Reshaping a minibinder against a tRNA nucleotidyltransferase

The target, a tRNA nucleotidyltransferase sequence from Euzebya pacifica: MHDIGKPDTGRFDGTDVTFRHHEQVGEQIVRDLLPAMGCTDPVLTDRVARTVGLSGRYKADGPGAAEVWSDSAVRRFVRDCGGLEGQGSVLDLVLDLAFADCTSRHPHKVWANESQVQSLTDRIGLLADGDARAAERADLDGQAVMDLLGIGPGPQVGRALAALLAAKRANGGPLPDPEAWLTGWWADTAAAA

The starting binder, 63 residues long: SIKKELFKIFYTVFRILKKFFSEEELKIYMVFMIDYLKKLLKENGEDIDDDEIKYFMDKMYKN

Modelled complex:
């Protein structure tokens, strides 16, 4: 029996239209089911529900869809999965399910699908490494320090950059106004001299 | 079909639950899952017979 390709006569109609329905229905099934069964752990319930809902997202727009995602789309996917939380996280489970799903098919299709999931996994790692390295830098660069303070190259620029980075770390993230912070720091340093 | 799509969703749910719950807990959860599947099918104008339920259960436990 042939699949039908239009709403009345074809089979294509269900796959694209029901993708977002799959995420919502799967997630809701878990959120209804686990409490009804006596599971009162909201953290576990949320983790299972989100994993189920996100499990098909990498191929939602067709085979290989995640391979053409922008960096922004990859970051959104990671964020929707709850971030880089390590083993047992939603992201870890989603990628594990995607990989396992690939291994149950014809060898040449398995090979292409494994490559797709591995490529996404590698890309997540590369973006995470780049973001971590960016977070290890002060909020202003040396030229901005020189321009703001009206000083030339020298050891004072290095000290200012180190102070900015220390302040960023104490803040737990980017400073709200790094220029104002630096100006205040500079004034305090000059007063102490 | 709606029935095929719901089977896929419930299969995925059970695979994940197997990572978190014991075999004894999963037996209890299967009862609730079958009841909920029947409810969803009925809401979508479909029904499920005992042979289909048995096939679904066998498939879920096999994997």
């Amino acid at each position: 029996m042939h699949d039908i390709g239009k709403p009345d006569t074809g089979r294509f109609d269900g796959t694209d239209v029901t993708f977002r329905h799959h995420e919502q229905v799967g997630e809701q099934i878990v959120r209804d089911l686990l409490p009804a069964m006596g599971c009162t752990d909201p953290v576990l319930t949320d983790r299972v529900a989100r994993t189920v809902g996100l499990s098909g997202r990498y191929k939602a727009d067709g085979p290989g869809a995640a391979e053409v995602w922008s960096d922004s789309a990859v970051r959104r996917f990671v964020r929707d999965c709850g971030g880089l939380e390590g083993q047992g996280s939603v992201l870890d489970l989603v990628l594990d399910l995607a990989f396992a799903d690939c291994t149950s098919r014809h060898p040449h299709k398995v090979w292409a699908n494994e490559s797709q999931v591995q490529s996404l996994t590698d890309r997540i790692g590369l973006l995470a490494d780049g973001d971590a390295r960016a977070a290890e830098r002060a909020d202003l660069d040396g030229q901005a320090v020189m321009d703001l303070l009206g000083i030339g190259p020298g050891p004072q620029v290095g000290r200012a950059l180190a102070a900015l980075l220390a302040a960023k770390r104490a803040n737990g993230g980017p400073l709200p106004d790094p220029e104002a912070w630096l100006t205040g720091w500079w004034a305090d340093t000059a007063a102490a001299a | 079909s709606i029935k095929k799509e719901l089977f896929k969703i419930f299969y995925t749910v059970f695979r994940i639950l197997k990572k978190f719950f014991s075999e004894e807990e999963l037996k209890i959860y299967m009862v609730f899952m079958i009841d909920y599947l029947k409810k969803l099918l009925k809401e979508n104008g479909e029904d499920i017979d005992d042979d289909e339920i048995k096939y679904f259960m066998d498939k879920m436990y096999k994997n």

The site was a mostly helical, largely hydrophobic surface. The binder's first helix lay along target His22, Val30, Val48, Val52 and Leu97, with binder Lys19 forming a salt bridge to target Asp96. Its second helix covered target Ile29, Leu33 and Met37. Binding was never measured: every structure and outcome here came from a prediction model.

The first design carried Phe32→His, and its predicted binding was on par with that of the starting binder. Histidine rested on target Met37 as phenylalanine had, suggesting that a smaller, more polar ring could serve here. The swap was not kept.

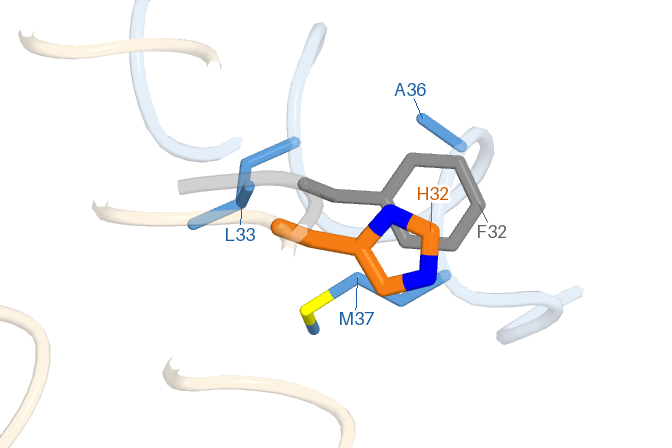
Phe32→His beside target Leu33, Ala36 and Met37, with the old side chain in gray, the new one in orange and target residues in blue. Only one of the repeated predictions is pictured each time, with dashes for its possible hydrogen bonds; the text follows the consensus of the predictions, so the two can differ.

The Met33→Lys form was predicted to grip the target less tightly. Methionine had packed against target Leu33, and with lysine the model could not place the binder reliably. Pressing a charge against a leucine was the likely cost, and methionine stayed.

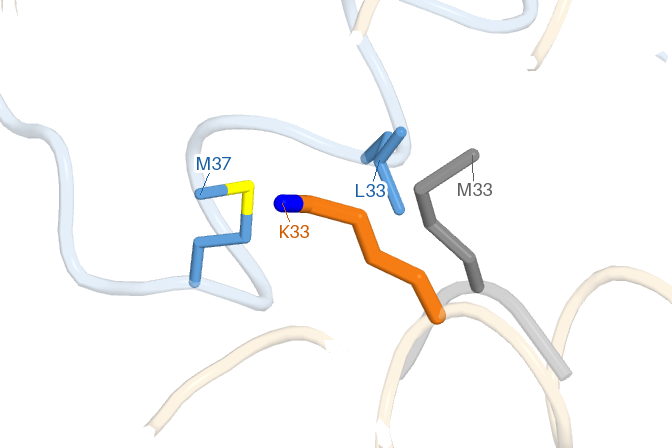
Met33→Lys with target Leu33 and Met37.

In the model, Leu40→Lys left the binder no better or worse at binding. The second helix lost this position's contact with target Ile29, while binder Val13 picked up target Gly26. The leucine seemed dispensable, but the starting binder remained the best design so far.

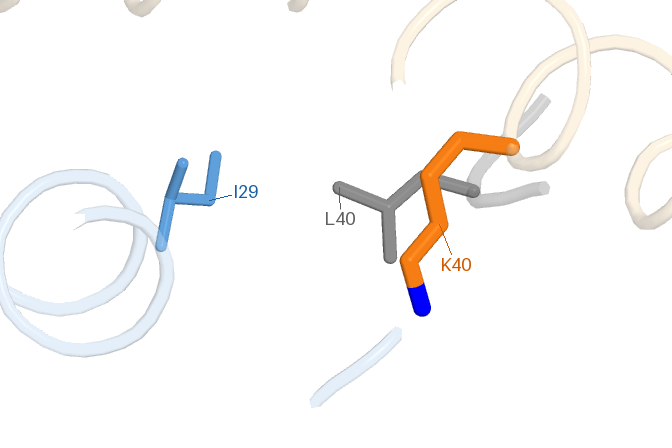
Leu40→Lys with target Ile29.

Next came Glu5→Asp/Phe21→Tyr, whose computed binding matched that of the best design so far. The shorter acid kept the hydrogen bond to target His22 and also packed against it, while tyrosine, in the loop after the first helix, still sat on target Leu44. Neither conservative swap was carried forward.

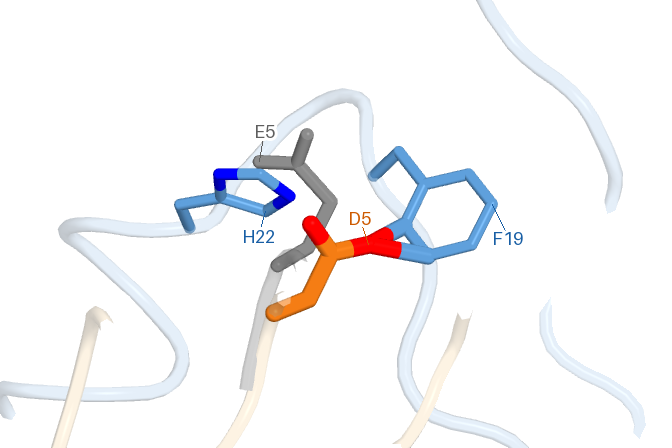
Glu5→Asp with target Phe19 and His22.

With Arg15→Val/Ile16→Asp, the predicted grip loosened. Arg15 had only grazed target Leu97 and Ala100, but Ile16 had nestled among target Val48, Thr51, Val52 and Leu97, and the new design had no dependable docking position. Burying an acid in that greasy pocket was the likelier culprit, though the swaps were not separated. Both were dropped.

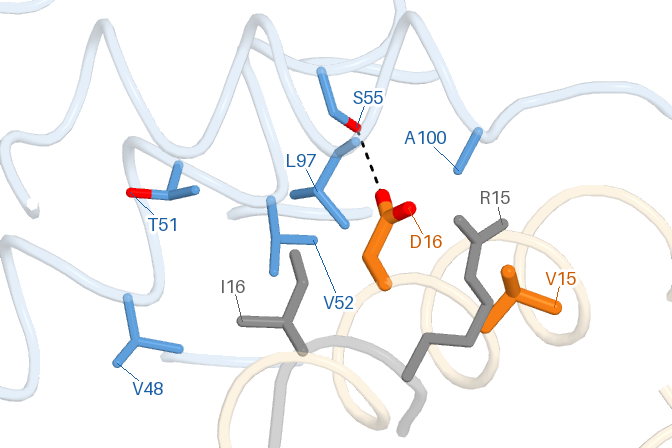
Arg15→Val/Ile16→Asp with target Val48, Thr51, Val52, Ser55, Leu97 and Ala100.

Arg15→Tyr appeared in the model to make the binder better at binding. Where arginine had hardly reached, tyrosine packed on target Asp96, Leu97 and Ala100 and hydrogen-bonded to Asp96. A ring tipped with a hydroxyl plausibly suited this mix of nonpolar surface and acid. The binder also shifted: its Thr12 gained target Leu97, its Lys8 neared the like-charged target Lys59, its Ile9 left target His22 and Val25, and its Ile16 left target Val52. This became the best design so far.

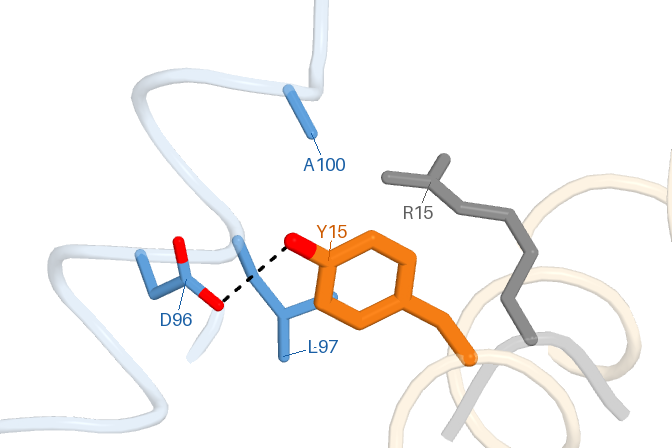
Arg15→Tyr with target Asp96, Leu97 and Ala100.

For Lys8→Arg/Leu17→Ala, predicted binding was weaker than that of the Tyr15 design. Lys8, though close to target Lys59, had formed a salt bridge with target Asp101, whereas arginine merely brushed target Ser55 and Gly56. Alanine gave up Leu17's light touch on target Leu34 and Met37. Either loss could have mattered, and the pair was discarded.

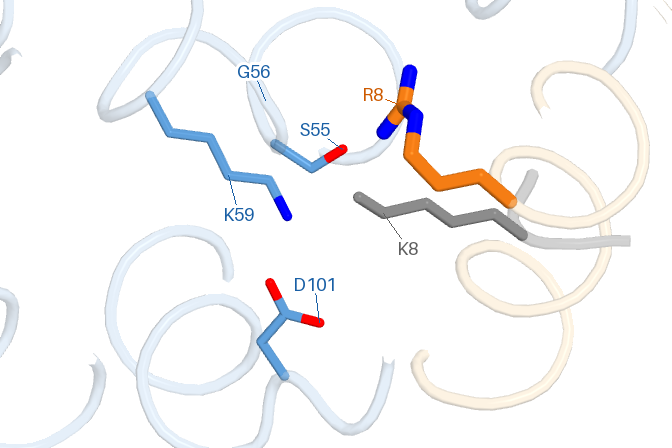
Lys8→Arg with target Ser55, Gly56, Lys59 and Asp101.

The Tyr29→Phe/Leu40→Tyr form was expected to hold the target about as tightly as the best design so far. Phenylalanine kept the packing on target Met37, so the hydroxyl seemed unnecessary. The binder shifted, and Tyr40 only skimmed target Val25 where leucine had packed on target Ile29. Neither swap was adopted.

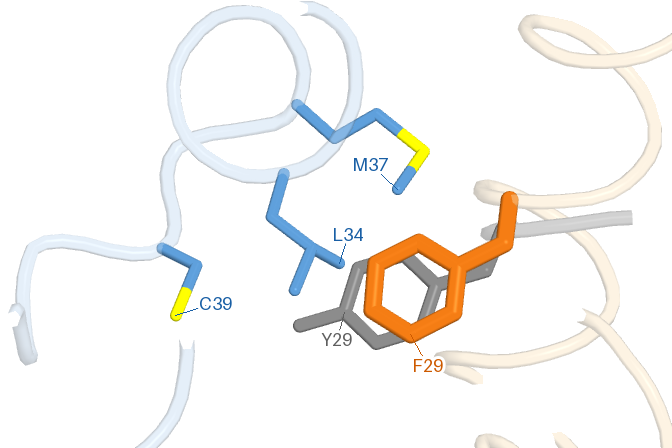
Tyr29→Phe with target Leu34, Met37 and Cys39.

Lys59→Arg, in the binder's third helix, left modelled binding about where it was. Lysine had made no lasting contact, and arginine only just reached target Thr103, presumably too lightly to matter. Lysine stayed.

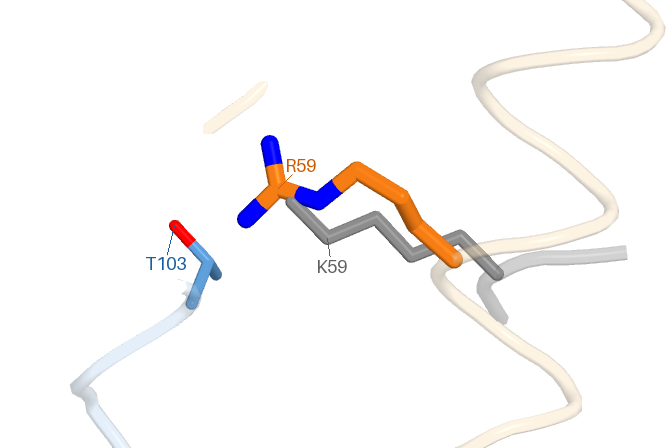
Binder Lys59→Arg with target Thr103.

The Val13→Ile/Tyr29→Lys design had stronger predicted binding than the best design so far. Isoleucine kept valine's contact with target Val30 and extended to target Leu33. Lys29 packed on target Cys39 as well as Met37, probably through the hydrocarbon part of its side chain, and binder Phe21 also gained Cys39. Fuller coverage of nonpolar surface may explain the gain, but neither swap could be credited alone. Both were carried forward with Tyr15.

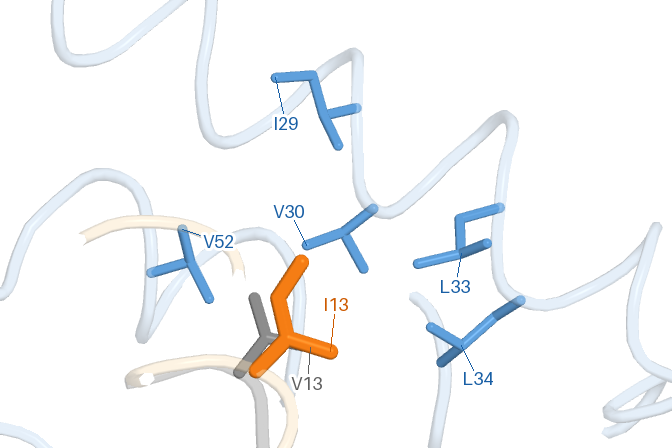
Val13→Ile with target Ile29, Val30, Leu33, Leu34 and Val52.

With Leu6→Lys/Phe32→Gln, the computed grip was much the same. Lysine lost a faint contact with target Ile29, and glutamine kept target Met37 but not Ala36. Meanwhile binder Phe10 gained target Leu33, and binder Met33 gained target Met37. As with histidine earlier, position 32 seemed to tolerate polarity. The pair was left behind.

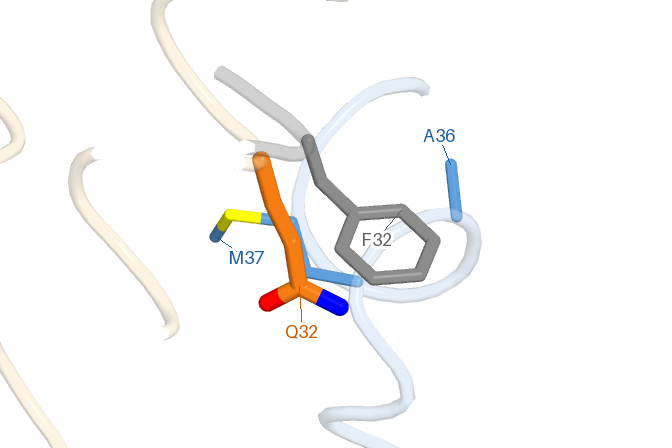
Phe32→Gln with target Ala36 and Met37.

In the model, Thr12→Lys made for a better binder. Threonine had packed on target Val52 and Leu97. Lysine kept Leu97 and traded Val52 for packing and a hydrogen bond with target Ser55, while binder Leu17 settled onto target Leu34 and binder Phe20 onto target Leu93. A long chain with a polar tip probably suited this border between leucine and serine. This became the best design so far.

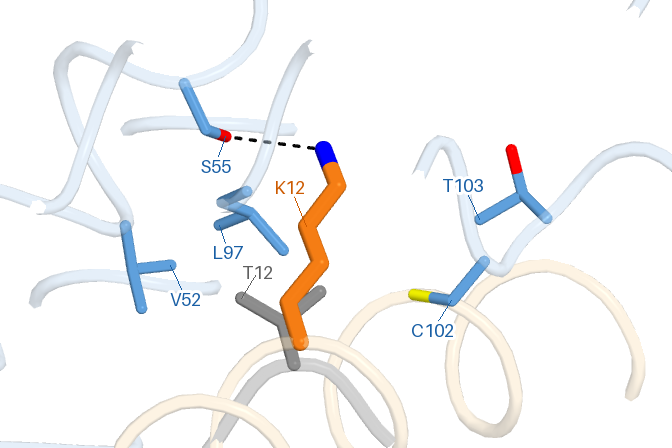
Thr12→Lys with target Val52, Ser55, Leu97, Cys102 and Thr103.

Lys59→Arg returned on this new background, with predicted binding level with that of the best design so far. Unlike the unengaged lysine, arginine hydrogen-bonded to the backbone of target Cys102, as did binder Asn63, and binder Tyr55 bonded to target Arg105. But the new arginine also sat near Arg105, and repulsion may have offset those bonds. It was not kept.

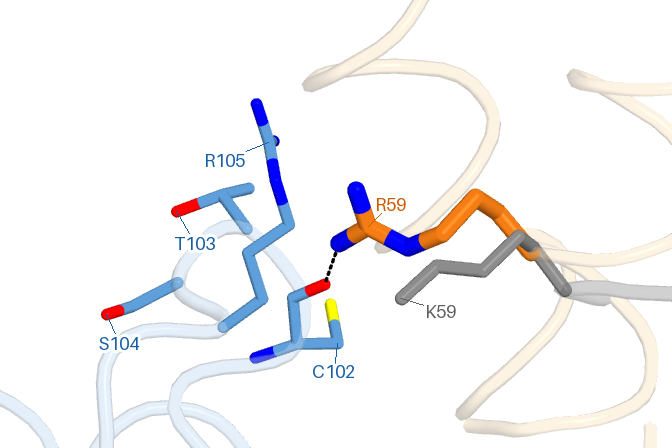
Binder Lys59→Arg with target Cys102, Thr103, Ser104 and Arg105.

The Tyr36→Phe form was predicted to grip just about as tightly. The ring, on the second helix, stayed on target Leu33 and exchanged target Ile29 for Asp32. Elsewhere, binder Leu17 lost target Leu34 and binder Lys59 neared the like-charged target Arg105. The hydroxyl appeared to add little, and the best design so far stood.

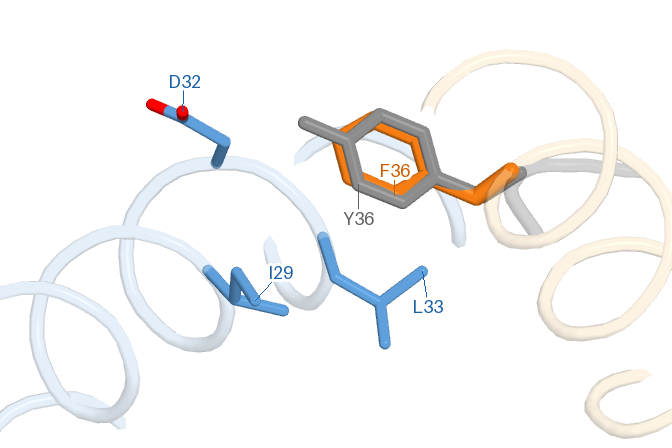
Tyr36→Phe with target Ile29, Asp32 and Leu33.

Glu5→Met left the binder neither better nor worse at binding in the model. Packing on target His22 replaced the hydrogen bond to it. Binder Leu17 and Met33 lost target Leu34 and Leu33 respectively, and binder Lys8 approached target Lys59. These contacts did not explain why the result held level. Glutamate stayed.

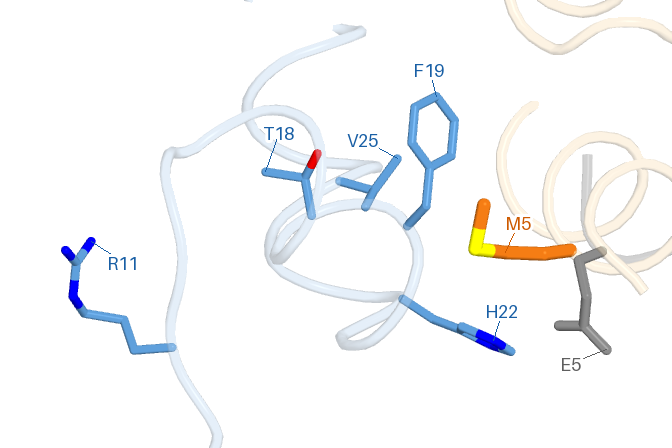
Glu5→Met with target Arg11, Thr18, Phe19, His22 and Val25.

The best design overall carried Thr12→Lys/Val13→Ile/Arg15→Tyr/Tyr29→Lys. Its predicted binding was far better than that of the starting binder, and the model was confident in its interface.

The final sequence: SIKKELFKIFYKIFYILKKFFSEEELKIKMVFMIDYLKKLLKENGEDIDDDEIKYFMDKMYKN

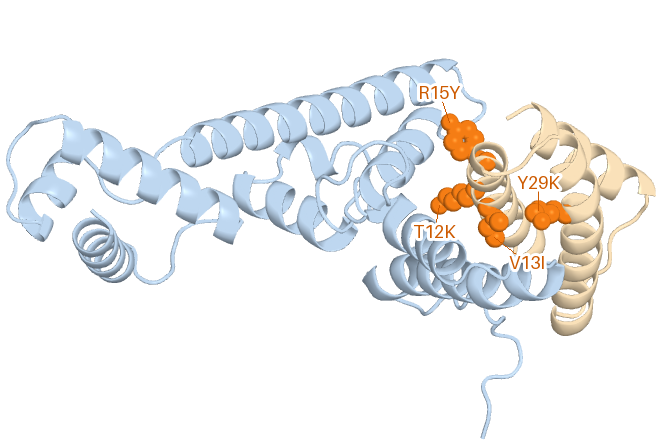
The final complex, with the target in pale blue, the binder in pale orange and the side chains that differ from the start as orange spheres.

For this target, the predictions favored a hydrophobic center with long or aromatic, polar-tipped side chains around it. In the center, binder Ile13 sat on target Val30, Ile16 on target Val48, Thr51 and Leu97, and Met33 on target Leu33, supported by binder Ile9, Phe10, Leu17, Phe20 and Phe21. Around it, the model preferred tyrosine at binder position 15, against target Asp96, Leu97 and Ala100, and lysine at 12, reaching target Ser55. Binder Lys19 retained its salt bridge to target Asp96, and binder Lys29, introduced together with Ile13, lay across target Met37 and Cys39.

Binder positions 5, 32, 36 and 40 accepted the alternatives tried, and extra hydrogen bonds around position 59 brought no predicted gain. The predictions argued against a positive charge at binder position 33 and, less certainly because those swaps came in pairs, against an acid at 16, or replacing Lys8 while trimming Leu17. They favored polar groups where the target offered a partner, and nonpolar side chains wherever the binder was buried against it.